# Fitting a nanobody to a DUF4286 family protein

This site on a DUF4286 family protein from Pseudomonadota mixes oily aromatic and aliphatic side chains with polar groups and stretches of backbone. A binder has to cover the former without leaving the latter short of hydrogen bonds.

Target sequence: MLIARWNIDVRFGQKNNFTSAYKKWSEEVGNKVGLSQDKLRVTTGSIGVNESRFECEYTVESLEQLQKMWEDMSTMEAHQQFGKDLEPIIVSGSNRWEVFRVVDF

Starting nanobody: EVQLVESGGGVVQPGGSLRLSCAASGFRFGFYNTYWYRQAAGIERELIAAINIGGSTKYVDSVKGRFTISRDNSENTMYLQMNSLRAEDTGLYYCARDPFANDFIDQEDRRIWGQGTLVTVSS

Folding the sequences together gives this model.
Amino acid sequence: MLIARWNIDVRFGQKNNFTSAYKKWSEEVGNKVGLSQDKLRVTTGSIGVNESRFECEYTVESLEQLQKMWEDMSTMEAHQQFGKDLEPIIVSGSNRWEVFRVVDF
Amino acid sequence: EVQLVESGGGVVQPGGSLRLSCAASGFRFGFYNTYWYRQAAGIERELIAAINIGGSTKYVDSVKGRFTISRDNSENTMYLQMNSLRAEDTGLYYCARDPFANDFIDQEDRRIWGQGTLVTVSS
């Protein structure tokens, strides 16, 4: 079990533009790769994390599933357009993916 | 540690072919957008080919139809097949990777490069 987490800093005053763009992305891209809105967890900072930080995450069973999912997204024009739409909205260089292995105990 | 190591450079006659390799360690090619750059003497490095994680490719006009970027995720290696080589193709060839996995937002100034392999096209 893996958690894939996308991290991003949204420019001051752009939070609504970001959430609107992300909602459109989930409808046009997410649904087509098995990531309906109910499978996406989106959080913003509160304590210990700036309000500008968004973290968008979901679970996958394996790196192979994650690789296929990301490959499929990368072929979609709506996904490429999402990247272009975010360029003026985000802090340059702030976006990154992190992937975690769930620890069982 | 992340490393990119180019190989396959050499001396070739005009019209000839070479295949460059880029071996990766410390990461998996299949999760990153990756690139080939070249640098001729006295010129800045130029991006010549790109392959995204989905396998879509892009080329600059000067190499389109002659060069092919590809990768083998099972061997963790990227390639540049160079055909119909010309004198102006002479230079150092670098492979490069985006700074983060699945980086669909353009950050060219933050890419990570290898050390380069020399290609000389001369009669």

Every structure and binding effect here is computed rather than measured. Numbering is sequential along each chain, not an antibody scheme, and residues belong to the nanobody unless assigned to the target. Each mutant is built on and compared with the current lead, initially the starting nanobody.

## CDR2 and CDR3 around the target's tryptophans

What does Ala101Pro do in CDR3, where alanine rests against target Trp70?

Result: Predicted binding is essentially unchanged, so the starting design stays. Proline also reaches target Trp97, with no evident benefit.

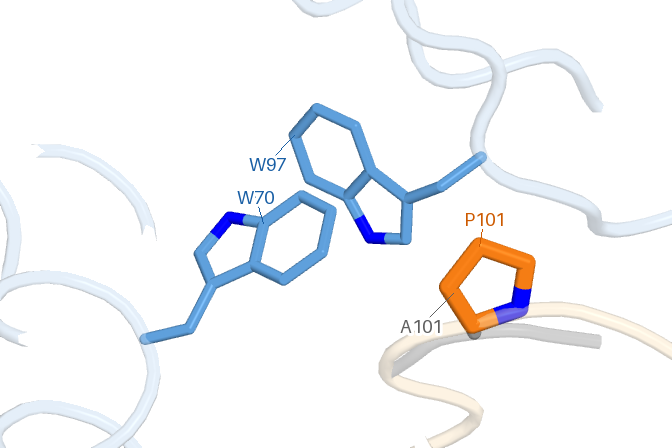
Ala101Pro, with the old side chain gray, the new one orange, and target Trp70 and Trp97 blue. These views use one predicted model apiece and draw its polar contacts as dashes; the text goes by what most predictions agree on, which may be fewer bonds.

What about Ile53Leu/Asn102Phe, where CDR2's isoleucine touches target Trp70 and Ser74, and CDR3's asparagine touches target Trp70 and Trp97?

Result: The pair is predicted to weaken binding greatly and is dropped. The mutant cannot be placed reliably, leaving its contacts unknown.

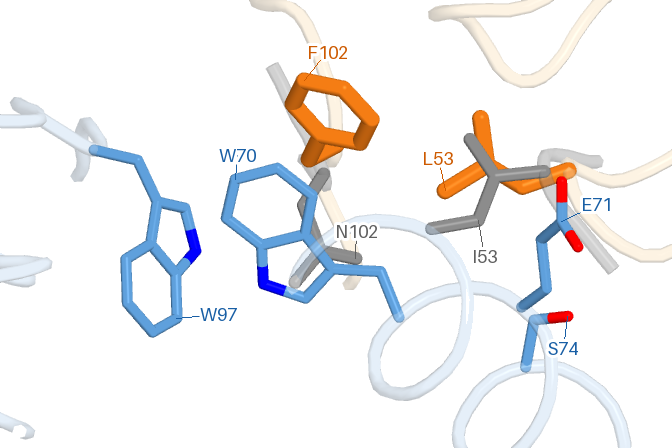
Ile53Leu/Asn102Phe with target Trp70, Glu71, Ser74 and Trp97.

How does Ile53Leu fare alone, beside target Trp70 and Ser74?

Result: The modelled interaction holds about steady, and isoleucine stays. Leucine keeps target Trp70 and trades target Ser74 for Glu71. This suggests the previous loss comes from Asn102Phe, alone or in combination, perhaps through crowding.

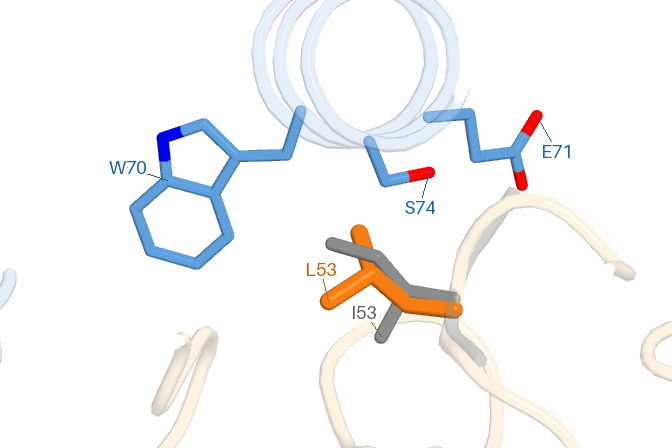
Ile53Leu with target Trp70, Glu71 and Ser74.

What follows from Phe100Thr/Ala101Pro, at CDR3 positions touching target Arg96 and Trp70 respectively?

Result: The pair is predicted to strengthen binding and gives the new current lead. Thr100 touches target Asn95 and Arg96 and hydrogen-bonds to the backbone of target Trp97, while Pro101 meets target Trp70 and Trp97. Since proline alone is neutral, threonine's hydrogen bond is the likely gain, possibly helped by a stiffer loop.

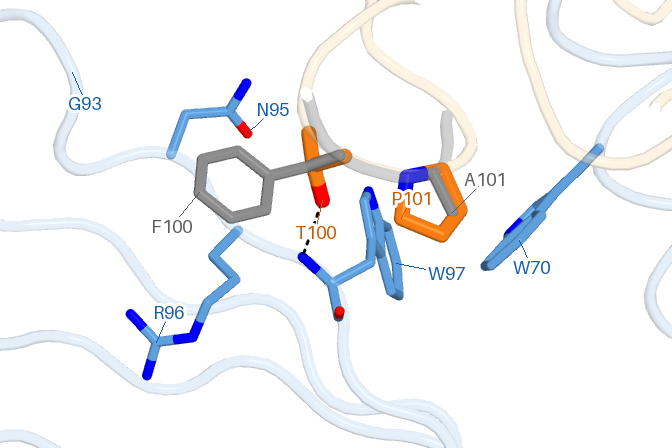
Phe100Thr/Ala101Pro with target Trp70, Asn95, Arg96 and Trp97.

What does Ile53His/Asn102Ala do, when both original residues touch target Trp70, the first also meeting target Ser74 and the second target Trp97?

Result: It is expected to hurt badly and is set aside. No dependable pose emerges. Losing Asn102 may again matter, but histidine could equally be responsible.

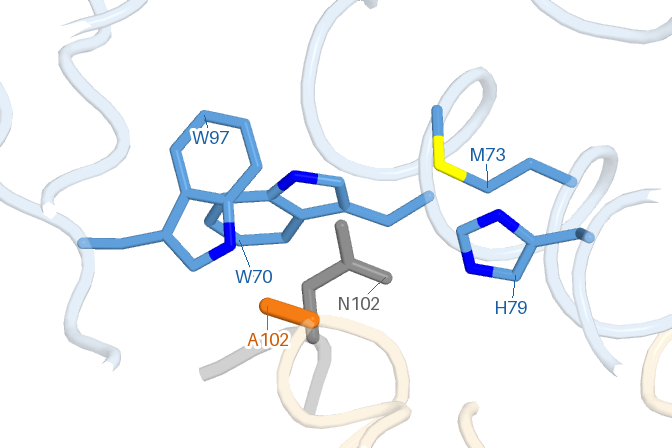
Asn102Ala with target Trp70, Met73, His79 and Trp97.

## CDR1 and the later part of CDR3

What happens with Phe31Leu/Ile105Val? CDR1's phenylalanine covers target Leu63, Leu66, Gln67 and Trp70, while CDR3's isoleucine meets target Leu86, Ile90 and Asn95.

Result: The modelled interaction gets much weaker, and neither substitution is kept. Leu31 misses both target leucines, and Val105 misses target Leu86. Gln107 gains a hydrogen bond to the backbone of target Gly93, but Ile53 loses target Ser74 and Thr100 loses target Asn95. The smaller side chains probably leave hydrophobic surface uncovered, though their effects cannot be separated.

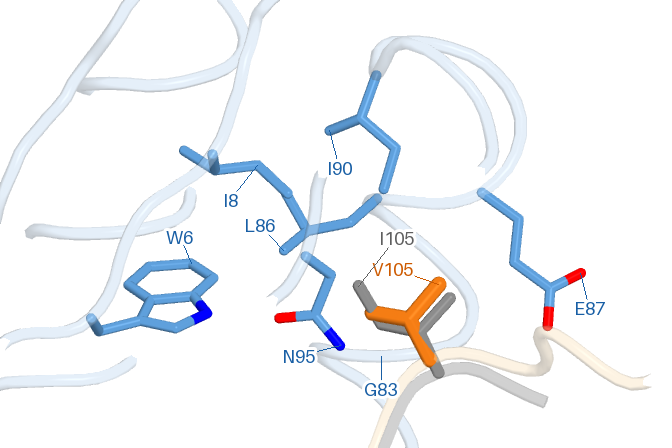
Ile105Val with target Trp6, Leu86, Ile90 and Asn95.

How does Gln107Asp/Arg110Glu fare in CDR3, where glutamine grazes target Gly93 and Asn95, and arginine lies against target Gly93?

Result: It is expected to help, and both substitutions join the current lead. Asp107 hydrogen-bonds to the backbone of target Gly93, while Glu110 makes no lasting contact. Thr100's contact and Asp103's hydrogen bond with target Asn95 lapse. A carboxylate accepting a backbone hydrogen bond may explain the gain, but neither substitution is tested alone.

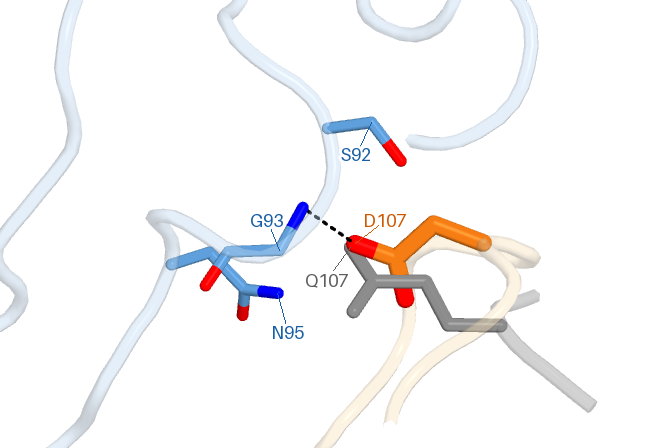
Gln107Asp with target Ser92, Gly93 and Asn95.

What does Thr34Met do, at a CDR1 position with no persistent target contact?

Result: The modelled interaction gets stronger, and Met34 is carried forward. Methionine makes no steady contact either, but hydrogen bonds appear between Gly30's backbone and target Gln67, and between Asn52 and the backbone of target Ser74. The effect is probably indirect, perhaps through internal packing that positions the loops.

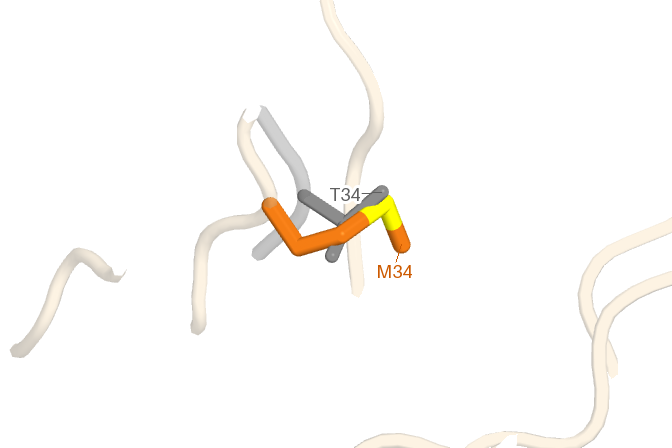
Thr34Met, with no target residue near enough to draw.

What about Phe31Asp, replacing the ring that covers target Leu63, Leu66, Gln67 and Trp70?

Result: It is predicted to weaken binding sharply, so phenylalanine stays. Aspartate retains only target Trp70, and target Gln67 hydrogen-bonds to Arg28 instead of Gly30. A short, charged side chain seems poorly suited to this oily patch, which leucine also covers incompletely.

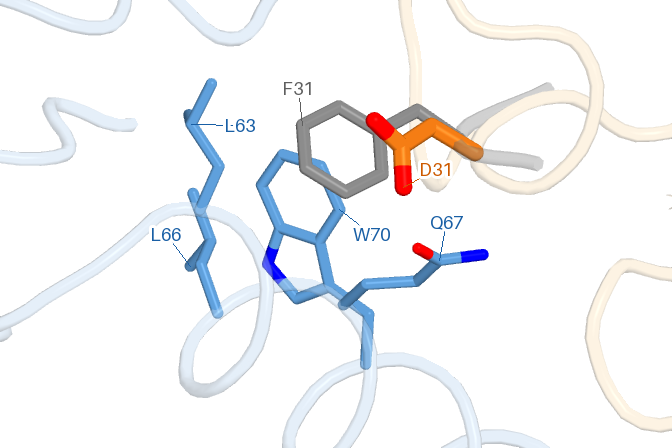
Phe31Asp with target Leu63, Leu66, Gln67 and Trp70.

## CDR2 and CDR3 along the target's helix and strand

What comes of Ile53Val/Ser56Glu in CDR2, where isoleucine now touches only target Trp70 and serine brushes target Ser74?

Result: Predicted binding stays about level, and the current lead stands. Val53 meets target Trp70 and Glu71, while Glu56 touches target Thr75 and hydrogen-bonds to target Gln80. Asn102 loses target Trp97, which may offset these additions.

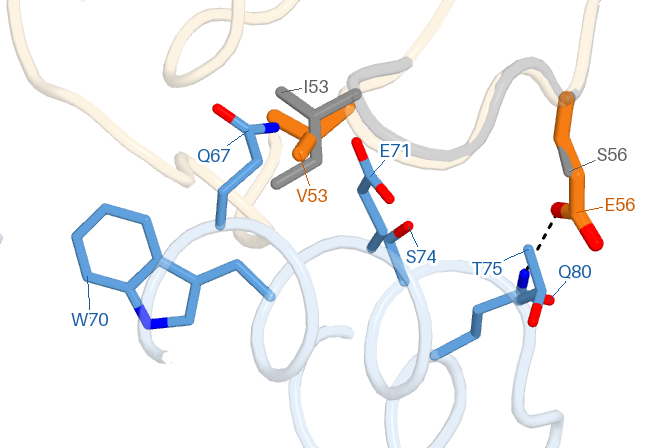
Ile53Val/Ser56Glu with target Trp70, Glu71, Thr75 and Gln80.

How does Thr100Glu/Glu108Pro fare? Threonine touches target Arg96 and bonds to the backbone of target Trp97, while Glu108 skims target Ser92.

Result: The pair is expected to hurt and is dropped. Glu100 still touches target Arg96 but lacks the backbone bond, Pro108 has no stable contact, and Gly30 loses target Gln67. The missing hydrogen bonds are a plausible cause, though proline may also distort CDR3.

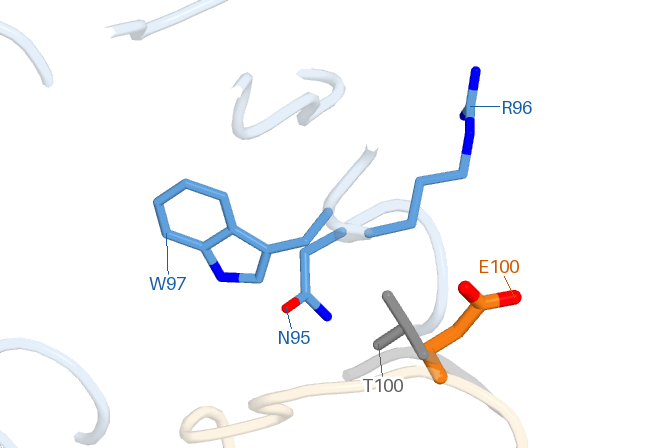
Thr100Glu with target Asn95, Arg96 and Trp97.

What does Asn52Asp/Pro101Arg do, where asparagine bonds to the backbone of target Ser74 and proline sits against target Trp70 and Trp97?

Result: Predicted binding becomes far weaker, and the pair is discarded. Without a trustworthy pose, explanations are tentative: aspartate cannot donate a hydrogen bond as asparagine does, and arginine may crowd the tryptophans.

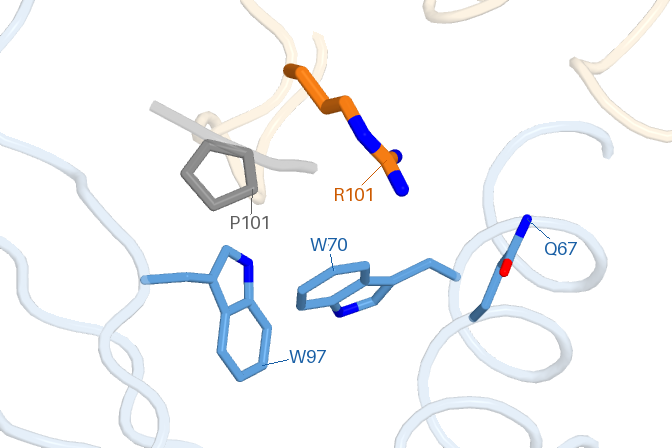
Pro101Arg with target Gln67, Trp70 and Trp97.

What about Gly54Asp, where glycine's backbone hydrogen-bonds to target Ser74?

Result: The modelled interaction gets weaker, so glycine stays. Aspartate touches target Glu71 and Thr75 and bonds to target Ser74, but Asn52 loses its own bond to that serine. That loss, or repulsion from the target's glutamate, may outweigh the new contacts.

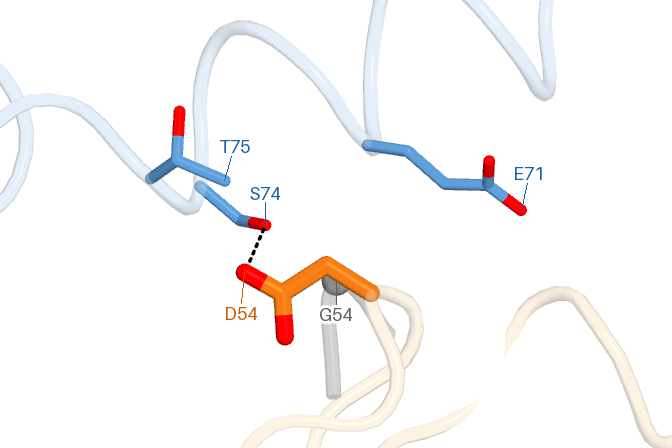
Gly54Asp with target Glu71, Ser74 and Thr75.

What happens with Pro101Ile/Phe104Asn? Proline meets target Trp70 and Trp97, while phenylalanine nestles among target Trp6, His79, Phe82 and Gly83.

Result: It is expected to hurt severely and is not kept. The binding geometry is uncertain. Removing a ring from a largely aromatic pocket is a likely cost, although Ile101 may contribute.

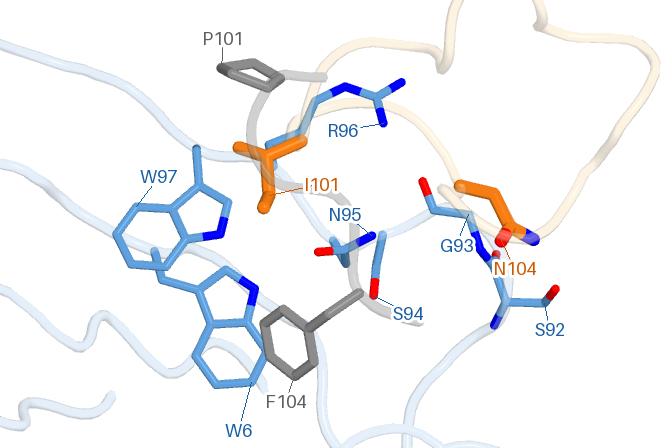
Pro101Ile/Phe104Asn laid onto the earlier design's pose, with target Trp6, Asn95, Arg96 and Trp97.

How does Thr100Arg fare, where threonine contacts target Arg96 and bonds to the backbone of target Trp97?

Result: It is predicted to weaken binding, and threonine remains. Arginine still touches target Arg96 but bonds to the backbone of target Asn95 instead. Asn73 gains a bond to target Glu71 and Ile105 reaches target Glu87, while Gly30 and Gly54 lose their hydrogen bonds and Pro101 loses target Trp97. A long cation beside another probably shifts the fit.

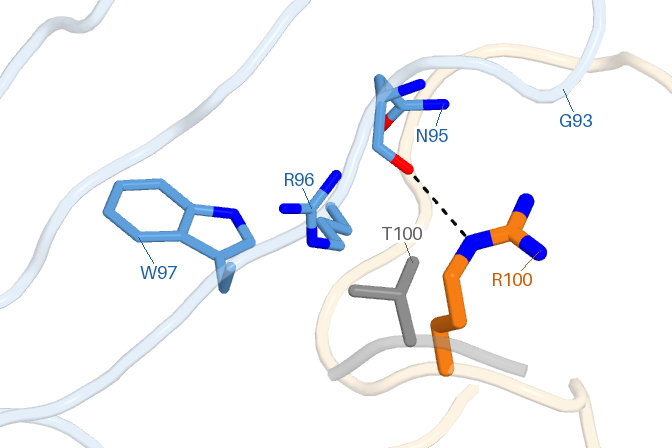
Thr100Arg with target Gly93, Asn95, Arg96 and Trp97.

What does Ile53Arg/Asp109Thr do, where isoleucine leans on target Trp70 and aspartate only grazes target Gly93 and Asn95?

Result: The modelled interaction gets far weaker, and the pair is dropped. There is no reliable pose to explain why, though arginine may suit position 53 less well than aliphatic residues do.

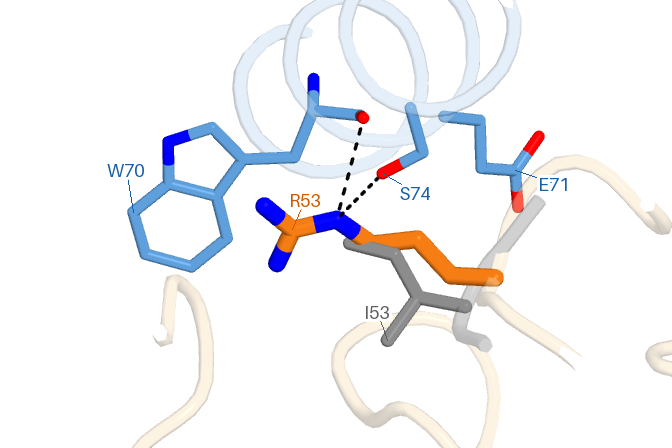
Ile53Arg with target Trp70, Glu71 and Ser74.

What comes of Thr100Phe/Glu108Pro, with threonine engaging target Arg96 and Trp97, and glutamate lightly touching target Ser92?

Result: It is expected to hurt, so the current lead stands. Phe100 keeps target Arg96 without the bond to target Trp97, and Pro108 has no lasting contact. Arg28 gains a salt bridge to target Glu64 and a bond to target Gln67, but Gly30 and Gly54 lose their hydrogen bonds. Losing threonine's bond again seems costly, though proline's share is unresolved.

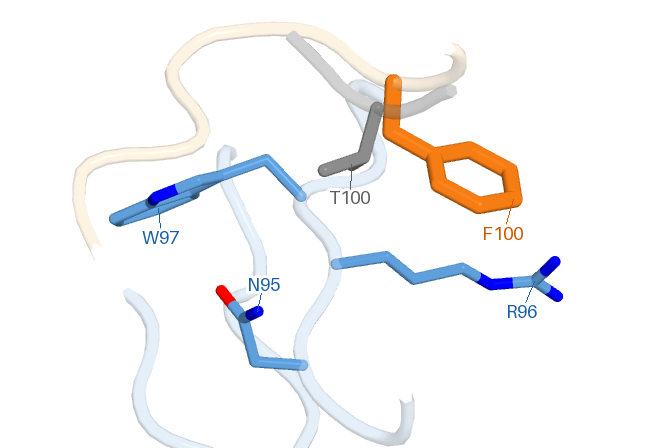
Thr100Phe with target Asn95, Arg96 and Trp97.

## The whole interface

The best design carries Thr34Met/Phe100Thr/Ala101Pro/Gln107Asp/Arg110Glu. It is predicted to bind far more strongly than the start, with a confidently modelled interface.

Final sequence: EVQLVESGGGVVQPGGSLRLSCAASGFRFGFYNMYWYRQAAGIERELIAAINIGGSTKYVDSVKGRFTISRDNSENTMYLQMNSLRAEDTGLYYCARDPTPNDFIDDEDERIWGQGTLVTVSS

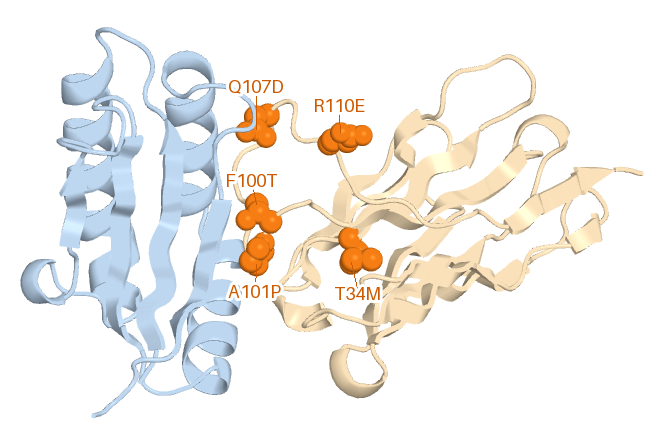
The final complex, with the target pale blue, the nanobody pale orange and side chains that differ from the start as orange spheres.

The predictions favor large hydrophobic anchors: Phe31 on the target helix from Leu63 to Trp70, Phe104 in the aromatic pocket, and Ile105 beside target Leu86 and Ile90. Around target Trp70, they favor compact Pro101 and Asn102, with isoleucine, leucine or apparently valine at 53.

They also favor short polar side chains that bond to the target's backbone: Thr100 to target Trp97, Asn52 to target Ser74, and Asp107, introduced alongside Glu110, to target Gly93. Gly30 and Gly54 bond through their own backbones, and Met34 appears to help indirectly.

The predictions argue against shrinking the anchors, replacing Thr100 or Asn102, and placing aspartate at 31 or 54. Charges at 52, 53 and 101 also look unfavorable, though they are seen only in paired substitutions.